# A nanobody against the FeoA protein of Tepidibacter

A leucine at the edge of a β-strand, its backbone open to hydrogen bonding, marked this site on a FeoA family protein from Tepidibacter. The binder was a nanobody, numbered here sequentially along its chain. Nothing was measured: the structures were predicted, and each effect came from comparing how the modelled interfaces scored.

Target sequence: MQTTLKDLDIEKKCIVIGLLNDGISRRRMLDLGIVPGALIEGIRKSPLGEPKLYKIKGALIALRKEETVNILVKIVEK

Starting nanobody: QVQLQESGGGLVMTGGSLRLSCAVSGRSASDLTIAWFRQAPGKEREFVSGMVWVIDRTYSADSVKDRFTISRDKTKNTVYLQMNSLKPEDTAVYYCAARELSDRLKSRRPSDYDYWGQGTQVTVSS

Predicted structure:
Amino acid sequence: MQTTLKDLDIEKKCIVIGLLNDGISRRRMLDLGIVPGALIEGIRKSPLGEPKLYKIKGALIALRKEETVNILVKIVEK
Amino acid sequence: QVQLQESGGGLVMTGGSLRLSCAVSGRSASDLTIAWFRQAPGKEREFVSGMVWVIDRTYSADSVKDRFTISRDKTKNTVYLQMNSLKPEDTAVYYCAARELSDRLKSRRPSDYDYWGQGTQVTVSS
Repeated sequence: MQTTLKDLDIEKKCIVIGLLNDGISRRRMLDLGIVPGALIEGIRKSPLGEPKLYKIKGALIALRKEETVNILVKIVEK
Repeated sequence: QVQLQESGGGLVMTGGSLRLSCAVSGRSASDLTIAWFRQAPGKEREFVSGMVWVIDRTYSADSVKDRFTISRDKTKNTVYLQMNSLKPEDTAVYYCAARELSDRLKSRRPSDYDYWGQGTQVTVSS
């Protein structure tokens, strides 16, 4: 299933397909390791629901909805 | 292997509306970014509006963004361009184009699109 990272539930995994951002925003995502083929796991959400914590290349990265709507992913089934 | 077939062009008065269709076949549109380009006589093809199909994410040229709307019909595997408030400056051949999803999902450059339809003429008269 292909969707944006925003839709990844806690304890689920996905693989990055590509980015909708350009410019500085795109560079920031690439620097965080959000590149095609990267595995991302949803770890938890903050008490207010945002930001959400993701595991990316061994690091825990907090991302907000404004960022995750621009990351196209394929959800890993099981 | 991707085939694109445009329809819906024609002659319309200034201020009028048209809806263009682009039927996608040969493979699933969910693997594609699909865009409309246009070319007036003596000018280069220019980007009009595009869509990353699978997430229904659209983007448009500033010159048309408040008058033109791109949309899809998943059951028909078809992309539409609704053109409202048409002006003589909108007169052009309109092309549907497609590219496969890549690390950079959106593009406004014709050279980044690998698959092209035949074009449909839109003429806006005074």

Each round altered the baseline, the best design up to that point. Below, "position" always refers to the binder, and residues such as L19 are the target's unless marked otherwise.

## The L19 strand and the N70 helix

Round 1 combined S to R at position 30 in CDR1 with L to Y at position 105 in CDR3. The serine had grazed Q2, while the leucine lay against G18, L19, L20 and L72 and paired backbones with L19. The variant scored far below the baseline and had no reliable pose. Tyrosine may have crowded the strand, though the arginine could also have contributed.

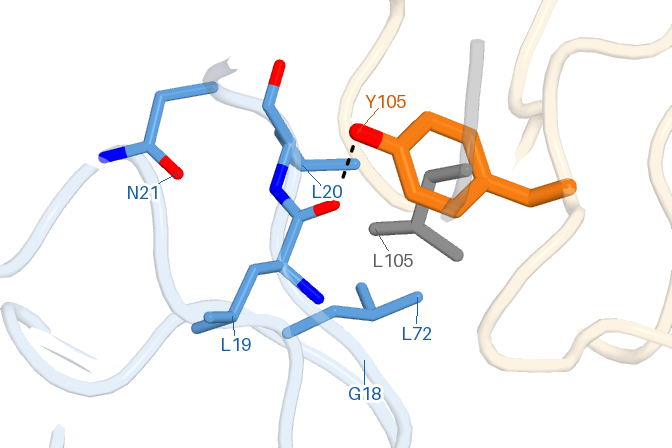
L to Y at position 105 near G18, L19, L20 and L72, with the old side chain gray, the new one orange and target residues blue. Throughout, dashed lines are the polar contacts of just the one model drawn; the description keeps to bonds found in a majority of the models.

Round 2 moved to CDR2, with V to T at position 54 and R to Y at position 57. Valine had rested on Q2 and L72; arginine had touched L20 and hydrogen-bonded to N70 and the V69 backbone. A weaker binder was expected. Threonine gained a hydrogen bond to Q2, but tyrosine kept only the L20 contact, and losing arginine's bonds probably outweighed the gain.

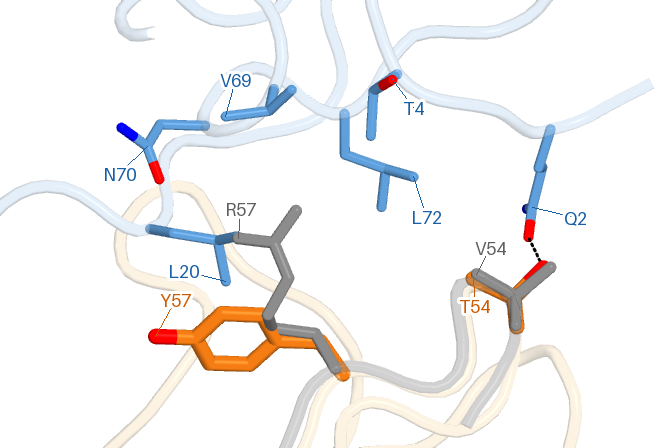
V to T at position 54 and R to Y at position 57, with Q2, L20, V69, N70 and L72.

In round 3, R to I at position 57 replaced the same arginine, alongside L to M at position 101, where leucine had skimmed Q2, I17 and L72. By the model, binding was far less likely. No convincing complex emerged, perhaps because isoleucine's side chain cannot donate hydrogen bonds.

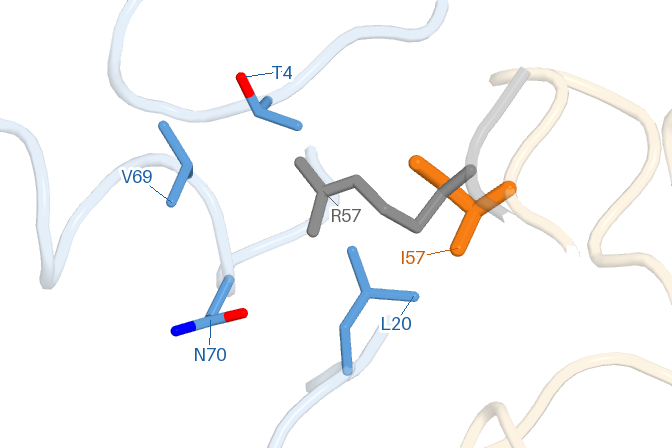
R to I at position 57, beside L20, V69 and N70.

Round 4 paired S to G at position 30, by Q2, with R to S at position 57, by V69 and N70. It scored far below the baseline, its placement uncertain. Serine is polar but was probably too short to reach arginine's partners.

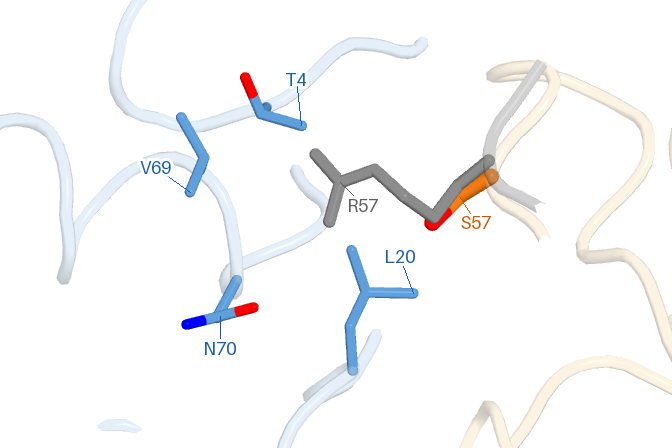
R to S at position 57, near V69 and N70.

Round 5 tried R to Q at position 57 with D to T at position 31, whose aspartate had lain at the fringe of Q2. A much weaker binder was expected, and the pose was unresolved. Even glutamine may lack the reach and charge of arginine.

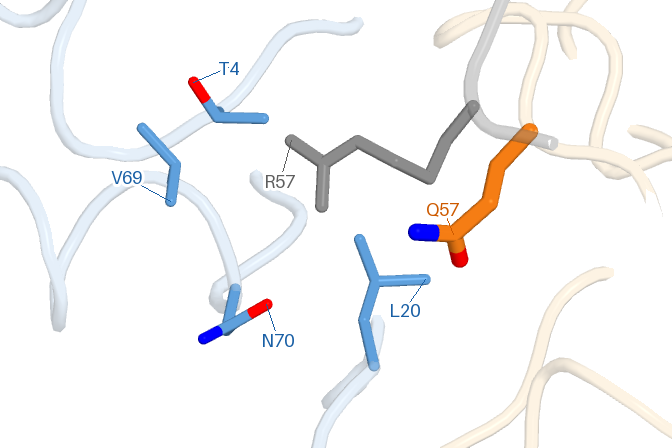
R to Q at position 57, with L20, V69 and N70.

## The surface around Q2, I17 and L72

Round 6 made only S to D at position 30, where serine had brushed Q2. It scored level with the baseline and was not kept. Aspartate's contact was equally faint, suggesting a peripheral position.

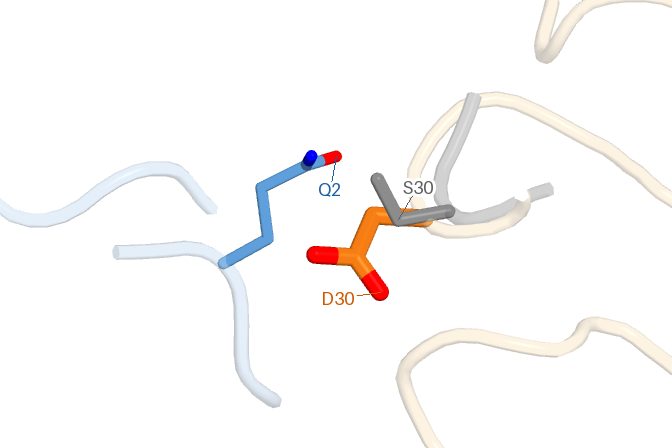
S to D at position 30, next to Q2.

Round 7 changed L to Y at position 101, replacing the leucine that sat loosely over Q2, I17 and L72. This scored above the baseline and took its place. Tyrosine settled onto I17 and L72, its broad ring apparently covering a hydrophobic patch that leucine had hardly reached.

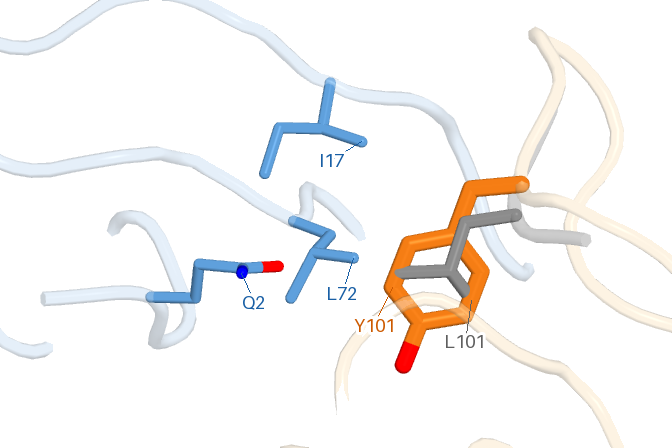
L to Y at position 101, with Q2, I17 and L72.

Round 8 brought V to A at position 54 and S to I at position 102. Valine had contacted Q2 and L72, and serine had just met I17 and G18. The model rated binding less likely. Alanine lost L72, isoleucine found no lasting partner, and the binder's D103 left P36. Thinner packing may explain the decline, despite a new backbone hydrogen bond from the binder's S30 to Q2.

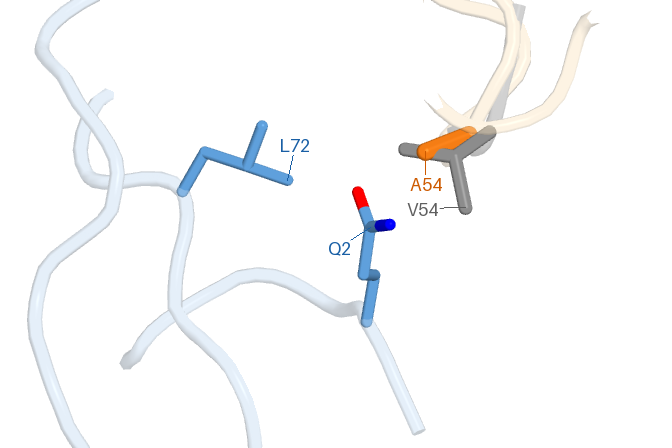
V to A at position 54, beside Q2 and L72.

Round 9 joined Y to V at position 101, over I17 and L72, with L to Y at position 105, along the L19 strand. The result scored far below the baseline and could not be placed with confidence. Losing one ring or accommodating the other could have been responsible.

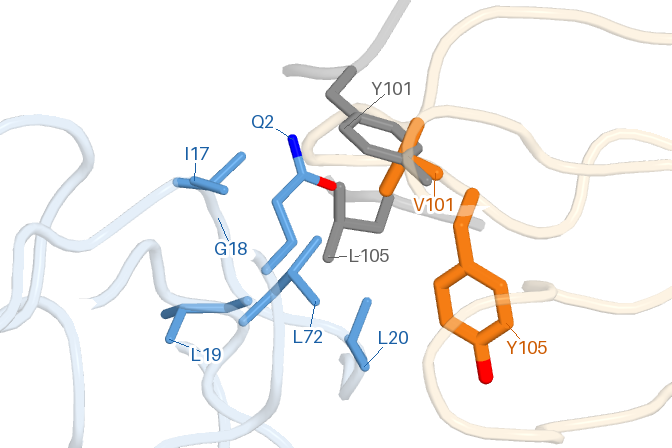
Y to V at position 101 and L to Y at position 105, around I17, L19, L20 and L72.

Round 10 made R to N at position 57 and R to I at position 104. The first arginine had bonded to V69 and N70; the second had formed a salt bridge with D22 while lying against the like-charged R26. Binding was predicted to be much weaker. There was no dependable pose, plausibly because both sets of polar contacts were disrupted.

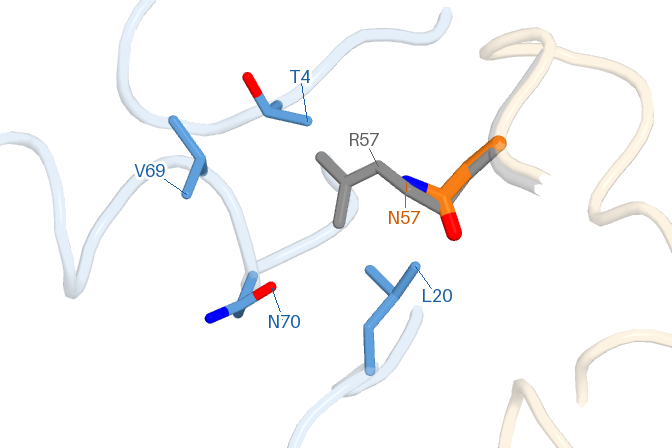
R to N at position 57, laid onto the earlier pose near V69 and N70.

Round 11 tested Y to A at position 101 alone, removing the ring from I17 and L72. It scored far below the baseline. Alanine only grazed I17, and the binder's D103 lost its backbone hydrogen bond to R26, although the binder's V52 gained L20. The ring seemed both to cover the patch and to steady CDR3.

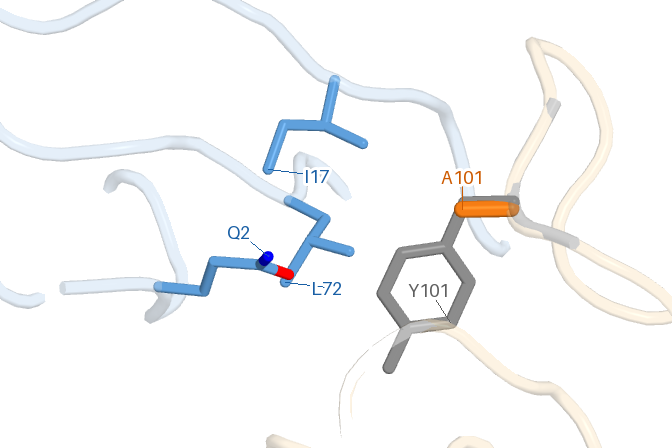
Y to A at position 101, with Q2, I17 and L72.

## The L19 backbone and the R26 helix

Round 12 combined D to E at position 103 with L to S at position 105. Aspartate had touched P36, made a salt bridge with R26, and bonded through its backbone to R26 and L19. Leucine had covered G18, L19, L20 and L72. The variant was expected to be a stronger binder and became the baseline.

Glutamate gave up those polar contacts and lay against L30 and P36. Serine kept the backbone pairing with L19 and added a side-chain hydrogen bond to that backbone. The binder's S102 now paired with L19 too, and its V52 reached L20 and L72, while some CDR1 and CDR2 contacts lapsed. The loop may have fitted the strand edge better.

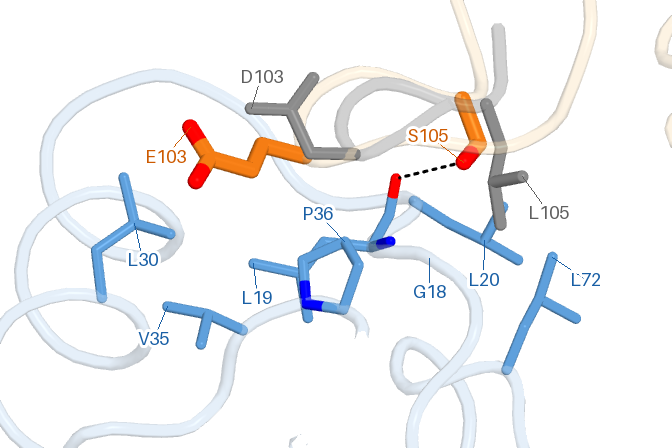
D to E at position 103 and L to S at position 105, with L19, L20, L30, P36 and L72.

Round 13 made E to D at position 100, which had no persistent contact, and R to A at position 104, which had sat close to R26. By the model, it was far less likely to bind. No clear pose remained, so removing a like charge was no remedy, at least in this pairing.

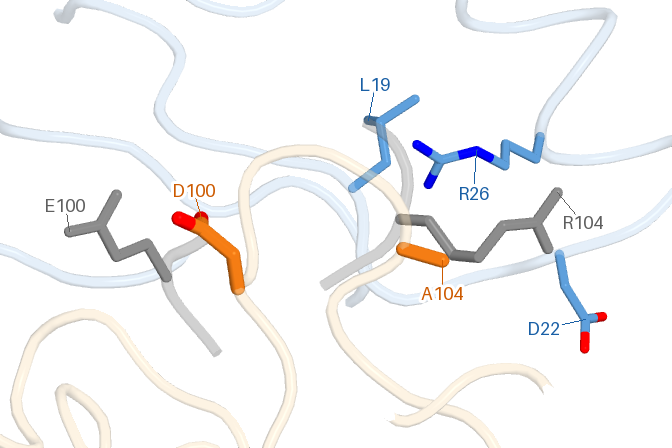
E to D at position 100 and R to A at position 104, near L19, D22 and R26.

Round 14 took S to R at position 30, at the edge of Q2, with R to E at position 57, the partner of V69 and N70. It scored far below the baseline, without a trustworthy pose. A carboxylate would be poorly suited to replace a donor facing a backbone carbonyl.

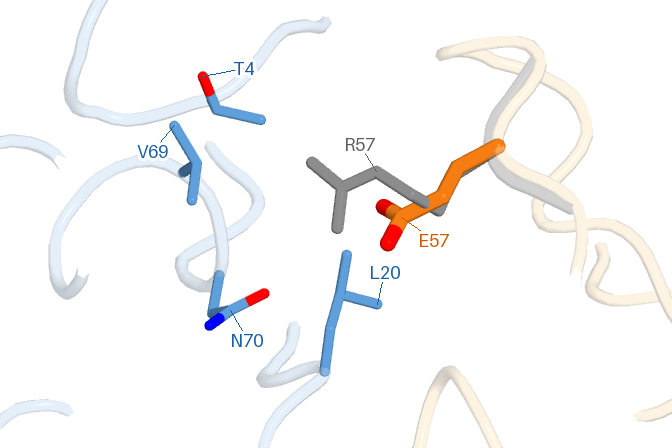
R to E at position 57, laid onto the earlier pose beside V69 and N70.

Round 15 paired I to V at position 55 with S to L at position 105. Isoleucine had covered T3, T4 and L72, and serine had bonded to the L19 backbone. Predicted binding was weaker. Leucine recovered its old packing, but serine's side-chain bond and the pairing of the binder's S102 with L19 disappeared, and valine lost T4. Either loss may have mattered.

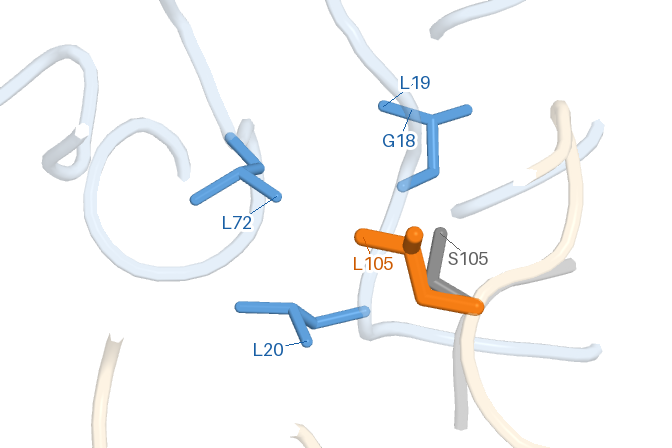
S to L at position 105, against G18, L19, L20 and L72.

Round 16 introduced V to K at position 54, which had rested on Q2, and R to L at position 104, beside R26. The model found binding far less likely and settled on no firm arrangement, leaving no contacts to explain the drop.

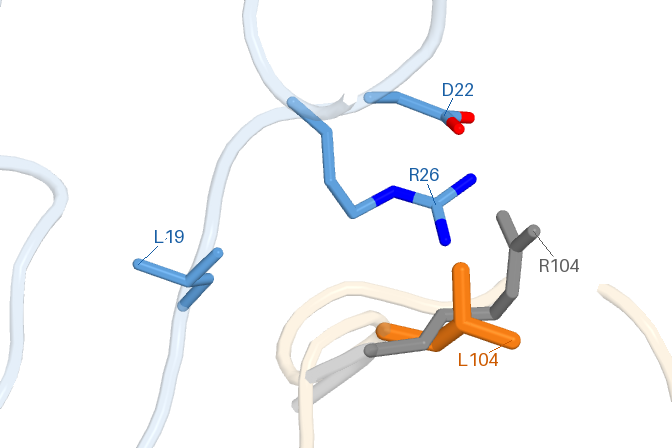
R to L at position 104, laid onto the earlier pose near D22 and R26.

Round 17 made R to F at position 104, next to R26, and S to G at position 105, on the L19 backbone. It scored far below the baseline. Phenylalanine leaned on R26 and glycine kept the backbone pairing, but the hydroxyl's bond was gone and the binder's E103 left L30. The loop had probably loosened.

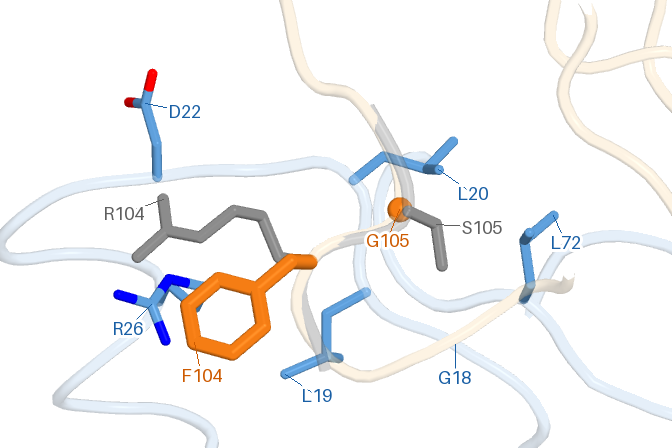
R to F at position 104 and S to G at position 105, with L19, D22 and R26.

## Q2 and the CDR3 backbone

Round 18 combined D to T at position 31 with V to T at position 54; aspartate had brushed Q2 and valine had pressed against it. A much weaker binder was expected. The pose was indeterminate, and the cause unclear.

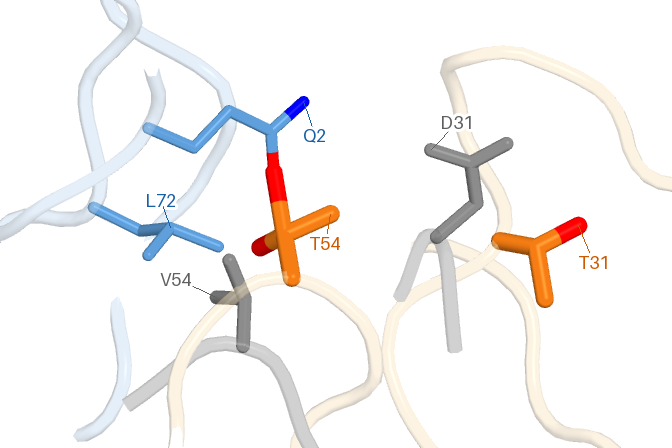
D to T at position 31 and V to T at position 54, near Q2 and L72.

Round 19 coupled V to T at position 54, against Q2, with S to G at position 102, whose backbone had paired with L19. It scored above the baseline and was adopted. Threonine hydrogen-bonded to Q2 while still packing there, glycine preserved the pairing, and the backbone of the binder's E103 bonded to R26. Glycine may have eased the loop's fit, but the credit could not be divided.

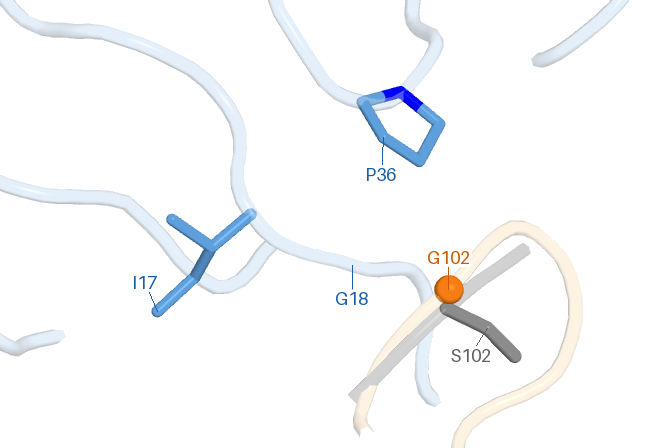
S to G at position 102, with I17, G18 and P36.

## The whole interface

The round 19 design was the best overall, scoring far above the start with a confidently predicted interface. It carried the binder's new T54, Y101, G102, E103 and S105.

Final nanobody: QVQLQESGGGLVMTGGSLRLSCAVSGRSASDLTIAWFRQAPGKEREFVSGMVWTIDRTYSADSVKDRFTISRDKTKNTVYLQMNSLKPEDTAVYYCAAREYGERSKSRRPSDYDYWGQGTQVTVSS

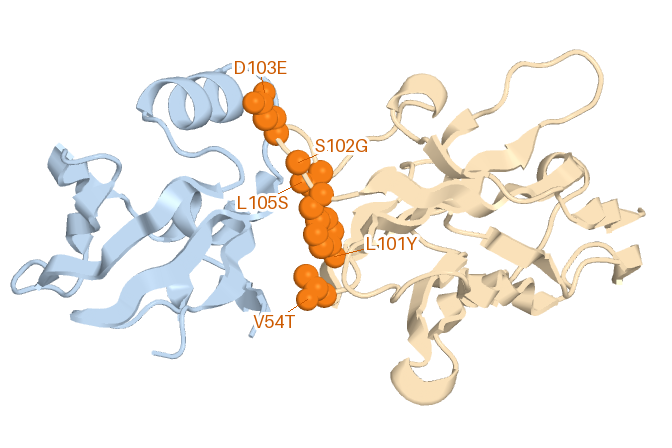
The final complex, with the target pale blue, the binder pale orange and the changed side chains as orange spheres.

The predictions favored a CDR3 paired with the L19 backbone through small residues, glycine at position 102 and serine at 105. They also favored an aromatic ring at 101 over I17 and L72, the clearest single effect, and glutamate at 103 against L30 and P36. In CDR2, the preferred design had threonine at 54 for Q2, with hydrophobic side chains at 52 for L20 and L72 and at 55 for T3, T4 and L72.

Arginine at position 57 bonded to V69 and N70, and arginine at 104 bridged to D22 despite the neighboring R26. Every variant lacking either scored lower, although neither was changed alone. The predictions argued against replacing them or shrinking position 101 and, less directly, against tyrosine at 105 or threonine at 31.